Nanobody mutations at a helical site on TonB

A tryptophan on a helix, flanked by charged side chains, was the most distinctive residue of the site on the target, the energy transducer TonB from the Acinetobacter calcoaceticus/baumannii complex.

Target sequence: MGPPLTIVEAEKYKQQYQKKIFKIWDVPPSSIGMSASVKVFLSDSGEIEQIIFLDKEDPKFKSSIEKAIWRASPFVLPSNPEVRKQVRKFNIKFVAK

Starting nanobody: EVQLVESGGGQVETGGSLRLSCQASGSVSSMHVLAWFRQRPGKEREFVATIITEDDRITYGSSVKGRFTISRDNAKSTVYLQMNSLKPEDTAVYYCYALGDEDKSWGQGTQVTVSS

This is the structural model for those sequences.
């Protein structure tokens, strides 16, 4: 049995969220070469509930990422309740190039 | 680091109004995001309202839209939350949030209690 269709659909939404965030992200020149792994939690309406950095990060690098995520919000959520539940929590790795 | 201090909480009857204030130690005009969150008894902290200061884009949580208004006064370095038509389910600790260039800050919270 292949992966549930809801997981496949959820991954498509999460990729769209990541693309939106990366398009808006203003990478500070001082941050080139840094990376961060981040968890994002959304409300049922797609608003930011929480942003968690998995490791300690340079303050300017961290703030630029938080700003990008806030500016990309709210995120459009799917209508299917099972897919909505999955996309309300997503991970992103930021790499400053 | 910007310091944030909330005030204006208290007890009010259902249908009443309260205005919360959040005094910042620095200019709120230099912040990128100004927001209010709340934590209801037994629940996780949840989004209430935000201002994206670049374009003054304001967004509300679905449970408060139409009843609450977020605003700011740059001259007083203050963020406000006007809460109208209060309901018992609005009972919570309300937290102010600000995101700047190199830091983010949370206030210590102010209690709002709505009695029936």
């Amino acid at each position: 049995m292949g992966p549930p269709l809801t997981i496949v659909e959820a991954e498509k939404y999460k990729q769209q969220y990541q693309k939106k965030i990366f398009k808006i992200w203003d990478v500070p020149p001082s941050s080139i070469g840094m990376s961060a792994s981040v968890k994002v939690f959304l409300s049922d309406s797609g608003e930011i509930e929480q942003i968690i950095f998995l490791d300690k990060e340079d303050p300017k690098f961290k703030s630029s990422i938080e700003k990008a995520i806030w500016r990309a919000s709210p995120f459009v959520l799917p209508s299917n309740p099972e897919v909505r539940k999955q996309v309300r929590k997503f991970n992103i790795k930021f790499v400053a190039k | 680091e910007v310091q944030l201090v909330e005030s204006g909480g208290g007890q009010v009857e259902t249908g009443g109004s309260l205005r919360l204030s959040c005094q910042a130690s620095g200019s709120v005009s230099s912040m990128h995001v100004l927001a209010w969150f709340r934590q209801r008894p037994g629940k996780e902290r949840e989004f209430v309202a935000t201002i994206i200061t670049e374009d003054d884009r304001i967004t509300y949580g679905s449970s408060v839209k139409g009843r609450f208004t977020i605003s700011r006064d740059n001259a007083k370095s203050t963020v406000y939350l006007q809460m109208n038509s209060l309901k018992p389910e609005d009972t919570a600790v309300y937290y102010c949030y600000a995101l700047g260039d190199e830091d983010k800050s949370w206030g210590q919270g102010t209690q709002v209690t709505v009695s029936s």

Every statement about binding, like every structure, came from prediction and not from measurement. Residues were numbered sequentially along each chain, without an antibody numbering scheme.

In the starting model, the nanobody surrounded target Trp70 with Val33 of CDR1, framework residues Phe37 and Phe47, Thr50 and Ile52 of CDR2, and Tyr97 of CDR3. Further along, CDR3 met target Lys60, Ser63, Glu66 and Lys67. Each round applied several mutations to the incumbent, the best design up to that point, and was judged against it.

(1) I52F+T59H+K104S was predicted to be advantageous and became the incumbent. In CDR2, Phe52 kept the isoleucine's contact with target Trp70 and also reached Arg71, while His59 extended the packing from target Glu47 to Pro74. In CDR3, Ser104 replaced a salt bridge to target Glu66 with a hydrogen bond and removed a positive charge near target Lys62. Binder Glu54 gained a salt bridge to target Lys67, and binder Phe47 lost a backbone hydrogen bond to target Glu49. Broader packing and reduced repulsion may both have helped.

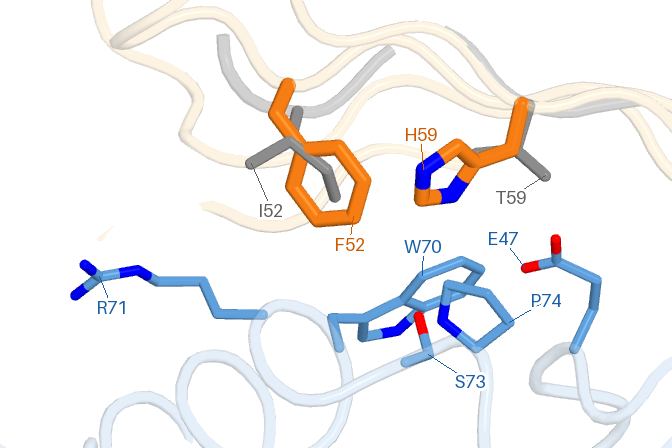
I52F+T59H beside target Glu47, Trp70, Arg71 and Pro74, with old side chains in gray, new ones in orange and target residues in blue. Only one of the repeated predictions is pictured each time, with dashes for its possible hydrogen bonds; the discussion ignores those that don't recur across predictions.

(2) M31L+D103S was also predicted to be advantageous and was carried forward. CDR1 position 31 had no steady target contact as either residue, and Ser103 in CDR3 kept the aspartate's backbone hydrogen bond to target Ser63. These contacts did not explain the gain.

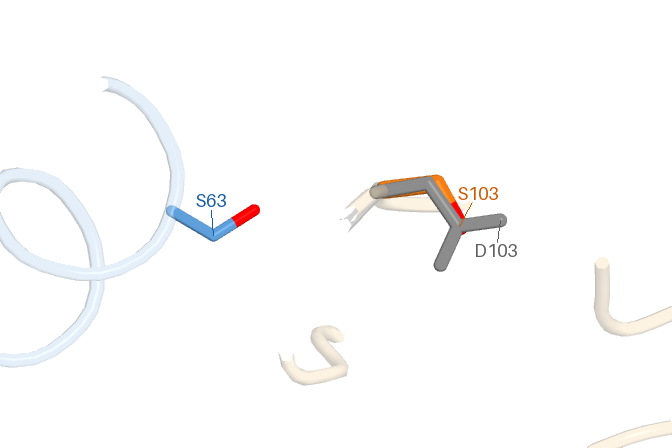
D103S next to target Ser63.

(3) For T50S+F52L+L99T, the predicted effect was severely damaging. Ser50 only grazed target Trp70, against which the threonine had packed, and Leu52 left that ring while keeping target Arg71. In CDR3, Thr99 traded packing against target Glu66 and Lys67 for a hydrogen bond to Glu66. Binder Gly100 gained a backbone bond to target Ser63, but polar links to target Lys67 and Trp70 disappeared. The smaller side chains probably covered the helix less well.

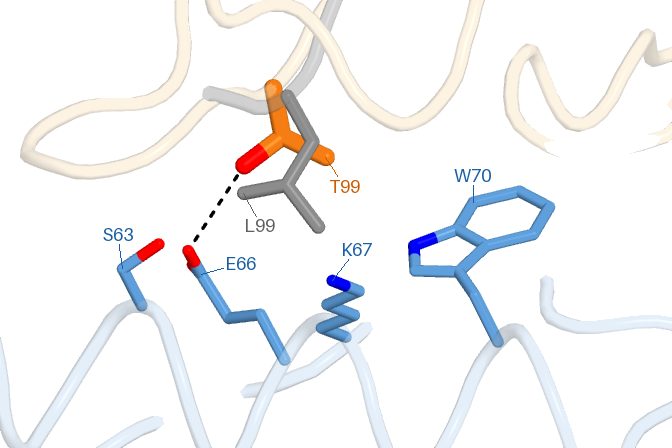
L99T among target Ser63, Glu66, Lys67 and Trp70.

(4) T50L+H59I+S104R was predicted to be highly damaging. In the incumbent, Thr50 lay against target Trp70, His59 hydrogen-bonded to target Glu47 and touched Ser73 and Pro74, and Ser104 only brushed target Glu66. The variant could not be placed reliably, so its contacts were unknown. Isoleucine's inability to form a side-chain hydrogen bond was one possible cause.

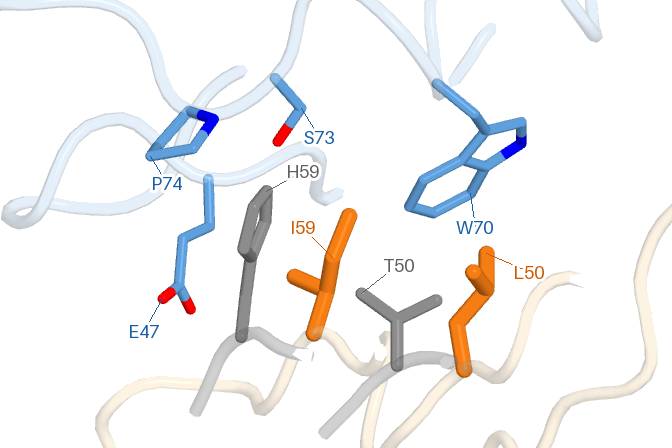
T50L+H59I with target Glu47, Trp70, Ser73 and Pro74.

(5) The prediction for H59T+E102G+S104E was strongly damaging, and no dependable complex emerged. The mutations removed the histidine ring from target Glu47, Ser73 and Pro74, and the CDR3 glutamate side chain that had rested on target Lys60. They also introduced an acid at a position close to target Glu66, where repulsion was plausible.

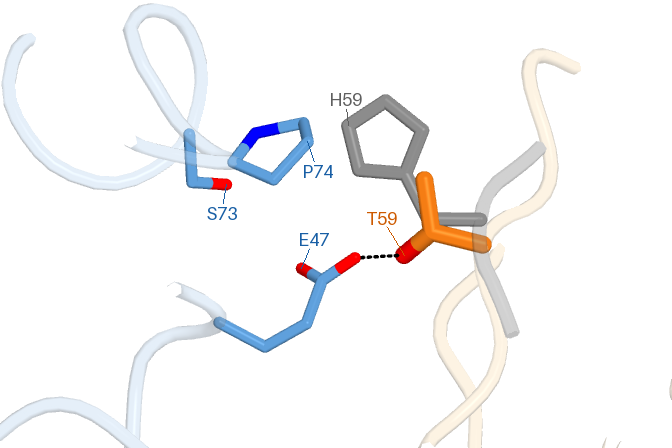
H59T near target Glu47, Ser73 and Pro74.

(6) V28I+T50F, predicted to be advantageous, became the new incumbent. CDR1 position 28 made no steady target contact before or after. Phe50 packed against target Trp70 as the threonine had, but offered the indole a broad aromatic face, the likelier source of the gain although it was not tested alone. Binder Phe52 shifted from target Trp70 to Lys67, and binder His32 lost its hydrogen bond to that lysine.

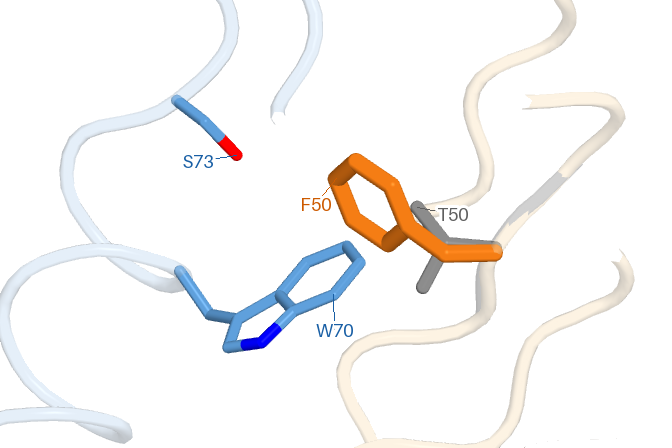
T50F beside target Trp70 and Ser73.

(7) Y97D+L99Q was predicted to be severely damaging and gave no trustworthy placement. Binder Tyr97 had both packed against and hydrogen-bonded to target Trp70, while binder Leu99 had lain along target Glu66 and Lys67. A short acid and a polar amide presumably suited the indole and the neighboring aliphatic stems poorly.

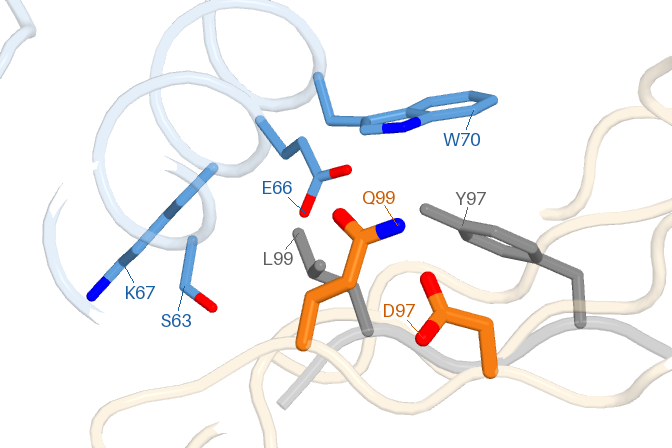
Y97D+L99Q with target Ser63, Glu66, Lys67 and Trp70.

(8) Restoring three starting residues with F50T+H59T+S103D was highly damaging in the prediction. Thr50 still touched target Trp70, Thr59 kept the bond to target Glu47 but lost Pro74, and Asp103 retained the backbone bond to target Ser63. Binder Phe52 returned from target Lys67 to Trp70, binder Phe47 left that tryptophan, and binder Glu54 lost its bridge to the lysine. Each reversion undid part of an earlier gain, so the cost could not be assigned to one.

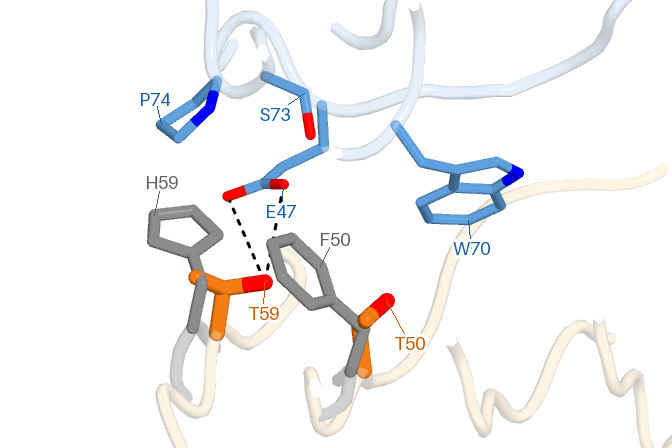
F50T+H59T near target Glu47, Trp70, Ser73 and Pro74.

(9) F50L+F52W+S104A was predicted to be strongly damaging, leaving the binding geometry uncertain. Phe50 had covered target Trp70 and Phe52 had met target Lys67 and Arg71, whereas Ser104 scarcely reached target Glu66. Removing one CDR2 ring and enlarging the other may have spoiled their fit against the helix.

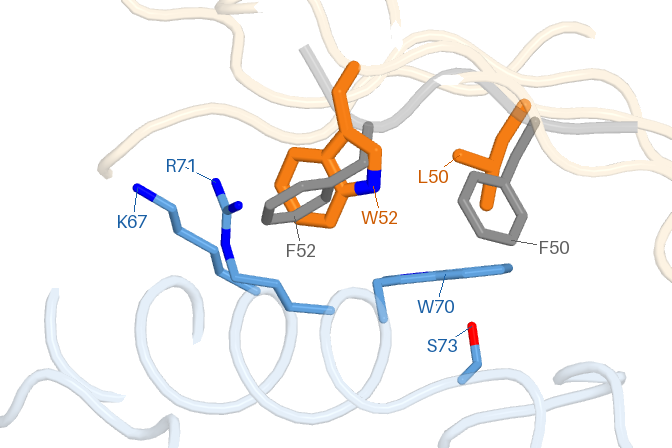
F50L+F52W with target Lys67, Trp70, Arg71 and Ser73.

(10) The computed effect of F52D+S103D was severely damaging. Asp52 kept contact with target Arg71 and even formed a salt bridge to it, but lost the phenylalanine's packing against target Lys67. Position 103 kept its backbone bond to target Ser63. The new charge pair may have been a poor substitute for aromatic packing, although Asp103 had also been present in the less favored designs of rounds 2 and 8.

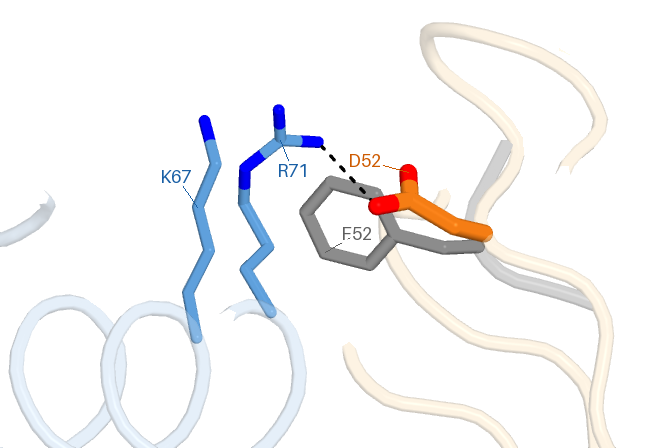
F52D beside target Lys67 and Arg71.

(11) F52V+R57Y+L99E was predicted to be highly damaging, and the variant had no reliable orientation. Arg57 in CDR2 had hydrogen-bonded to the backbone of target Arg71 and Ser73, an arrangement that tyrosine was unlikely to reproduce. Valine offered less surface than Phe52 to target Lys67 and Arg71, and Glu99 put a negative charge where leucine had met target Glu66. Any of these could have contributed.

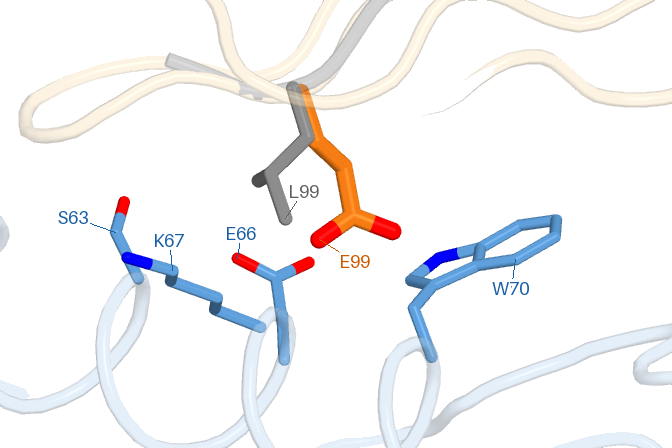
L99E laid onto the earlier design's pose, with target Ser63, Glu66, Lys67 and Trp70.

(12) With F52Y+R57L+L99W, the prediction was again severely damaging. No credible complex was available to show new contacts. Leu57 lacked the donors that arginine had offered the target backbone, and the larger residues at binder positions 52 and 99 may have crowded the surface around target Lys67, which both their predecessors had touched.

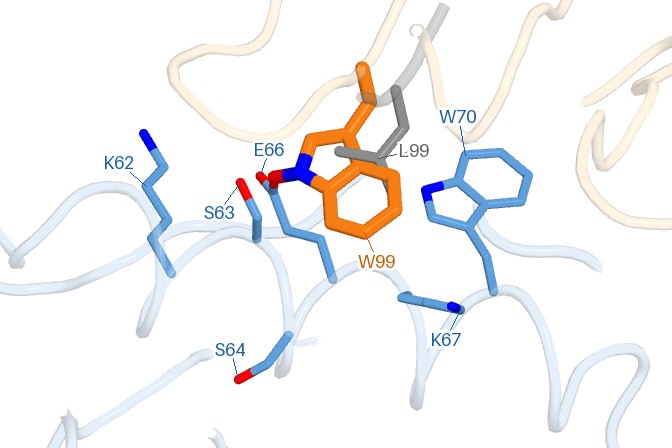
L99W among target Lys62, Ser63, Glu66, Lys67 and Trp70.

(13) D101N+S103Y was predicted to be tolerated, with essentially no change, and the incumbent stayed. In CDR3, Asn101 lost the aspartate's backbone bond to target Ser63 and only skimmed target Pro59, Lys60 and Ser63. Tyr103 kept the serine's backbone bond to target Ser63. This suggested that position 103 had room for a large neutral side chain and that the bond from position 101 was dispensable here.

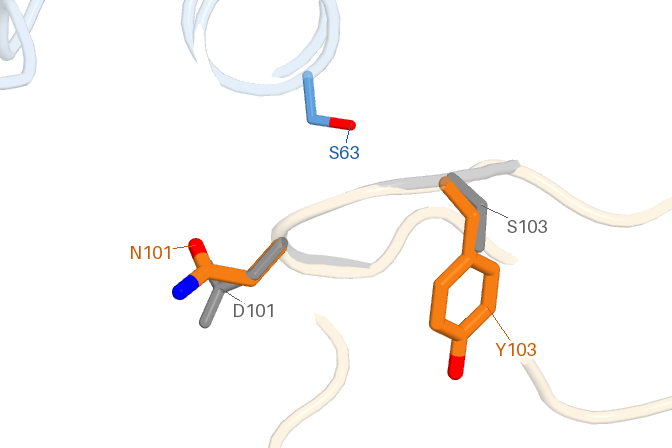
D101N+S103Y around target Ser63.

(14) F50T+E102G was predicted to be damaging. Thr50 remained against target Trp70, and binder Phe52 again moved there from target Lys67. Gly102 exchanged packing against target Lys60 for a backbone bond to target Ser63, while binder Asp101 and Ser103 lost theirs. The result fitted a preference for phenylalanine at position 50, but the rearranged CDR3 contacts may have shared the cost.

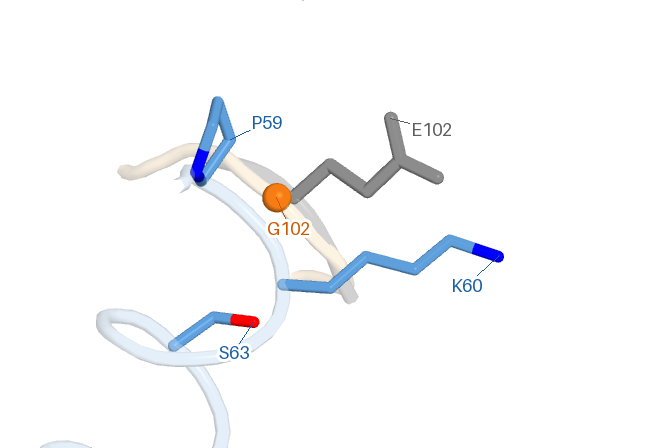
E102G near target Pro59, Lys60 and Ser63.

(15) R57K+G100L likewise came out as damaging in the prediction. Lys57 preserved the arginine's bonds to the backbone of target Arg71 and Ser73, and Leu100 in CDR3 made a backbone bond to target Ser63, which glycine had hardly touched. However, binder Tyr97 lost its hydrogen bond to target Trp70, a possible explanation that could not be traced to either mutation.

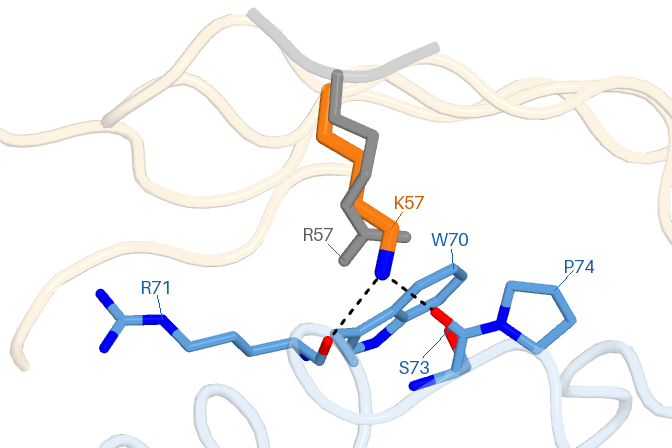
R57K with target Trp70, Arg71, Ser73 and Pro74.

(16) H59Y+Y97V was predicted to be strongly damaging, and its position on the target was unresolved. Valine lacked both the ring and the hydroxyl of Tyr97, which had engaged target Trp70. Tyr59 may also have been too long for the histidine's place by target Glu47 and Pro74.

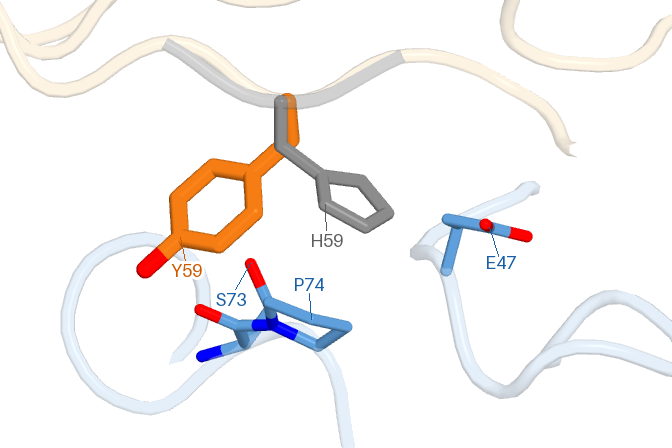
H59Y laid onto the earlier design's pose, with target Glu47, Ser73 and Pro74.

(17) The predicted effect of H32W+F52N was highly damaging, with no dependable structure of the complex. His32 in CDR1 had rested on target Lys67, and Phe52 on that lysine and target Arg71. Extra bulk at the first position or lost nonpolar surface at the second could have been responsible.

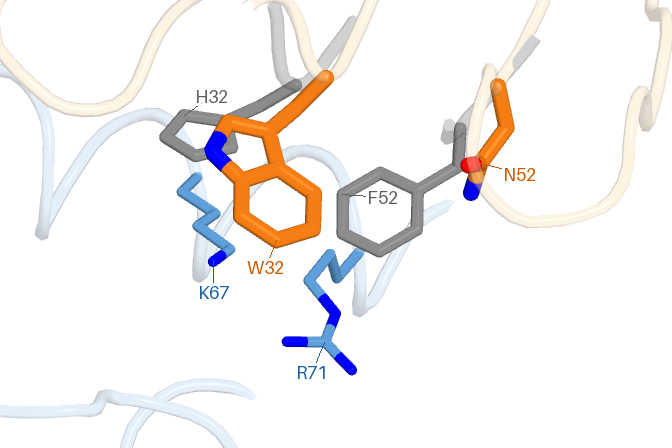
H32W+F52N beside target Lys67 and Arg71.

The best design overall came from round 6 and carried V28I+M31L+T50F+I52F+T59H+D103S+K104S. It was predicted to bind far better than the starting nanobody, and its interface was modelled with confidence.

Final nanobody: EVQLVESGGGQVETGGSLRLSCQASGSISSLHVLAWFRQRPGKEREFVAFIFTEDDRIHYGSSVKGRFTISRDNAKSTVYLQMNSLKPEDTAVYYCYALGDESSSWGQGTQVTVSS

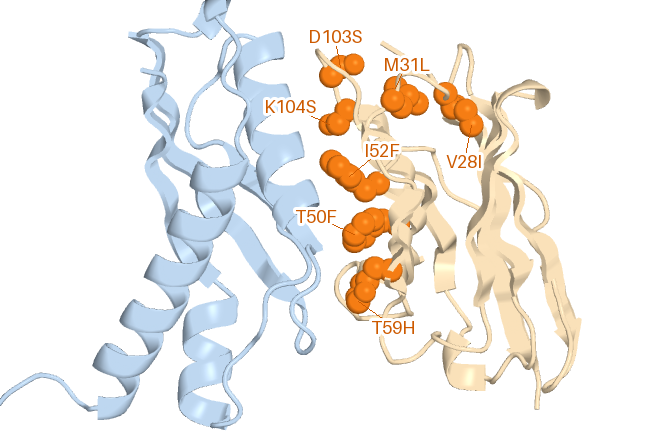
The whole final complex, with the target in pale blue, the binder in pale orange and side chains that differ from the start as orange spheres.

The predictions favored a largely aromatic enclosure for target Trp70, formed by binder Val33, Phe37, Phe47, Phe50 and Tyr97, the last also supplying a hydrogen bond. Although target Glu66, Lys67 and Arg71 were charged, the preferred design packed against them with nonpolar Phe52 and Leu99, together with His32, and left the salt bridges to Glu54. Toward the target's loops, it used Arg57 to bond to the backbone of Arg71 and Ser73, His59 to meet Glu47 and Pro74, and framework Ser62 to bond to Ser45. CDR3 held target Ser63 through backbone bonds and touched target Lys60 with Glu102, and neutral residues were favored at binder positions 103 and 104.

The predictions disfavored combinations that removed the rings at binder positions 50, 52, 59 or 97, replaced Arg57 or Leu99, or returned an acid to position 103. A new salt bridge or hydrogen bond did not guarantee a predicted gain. Because every round combined mutations, these preferences for individual positions remained inferences.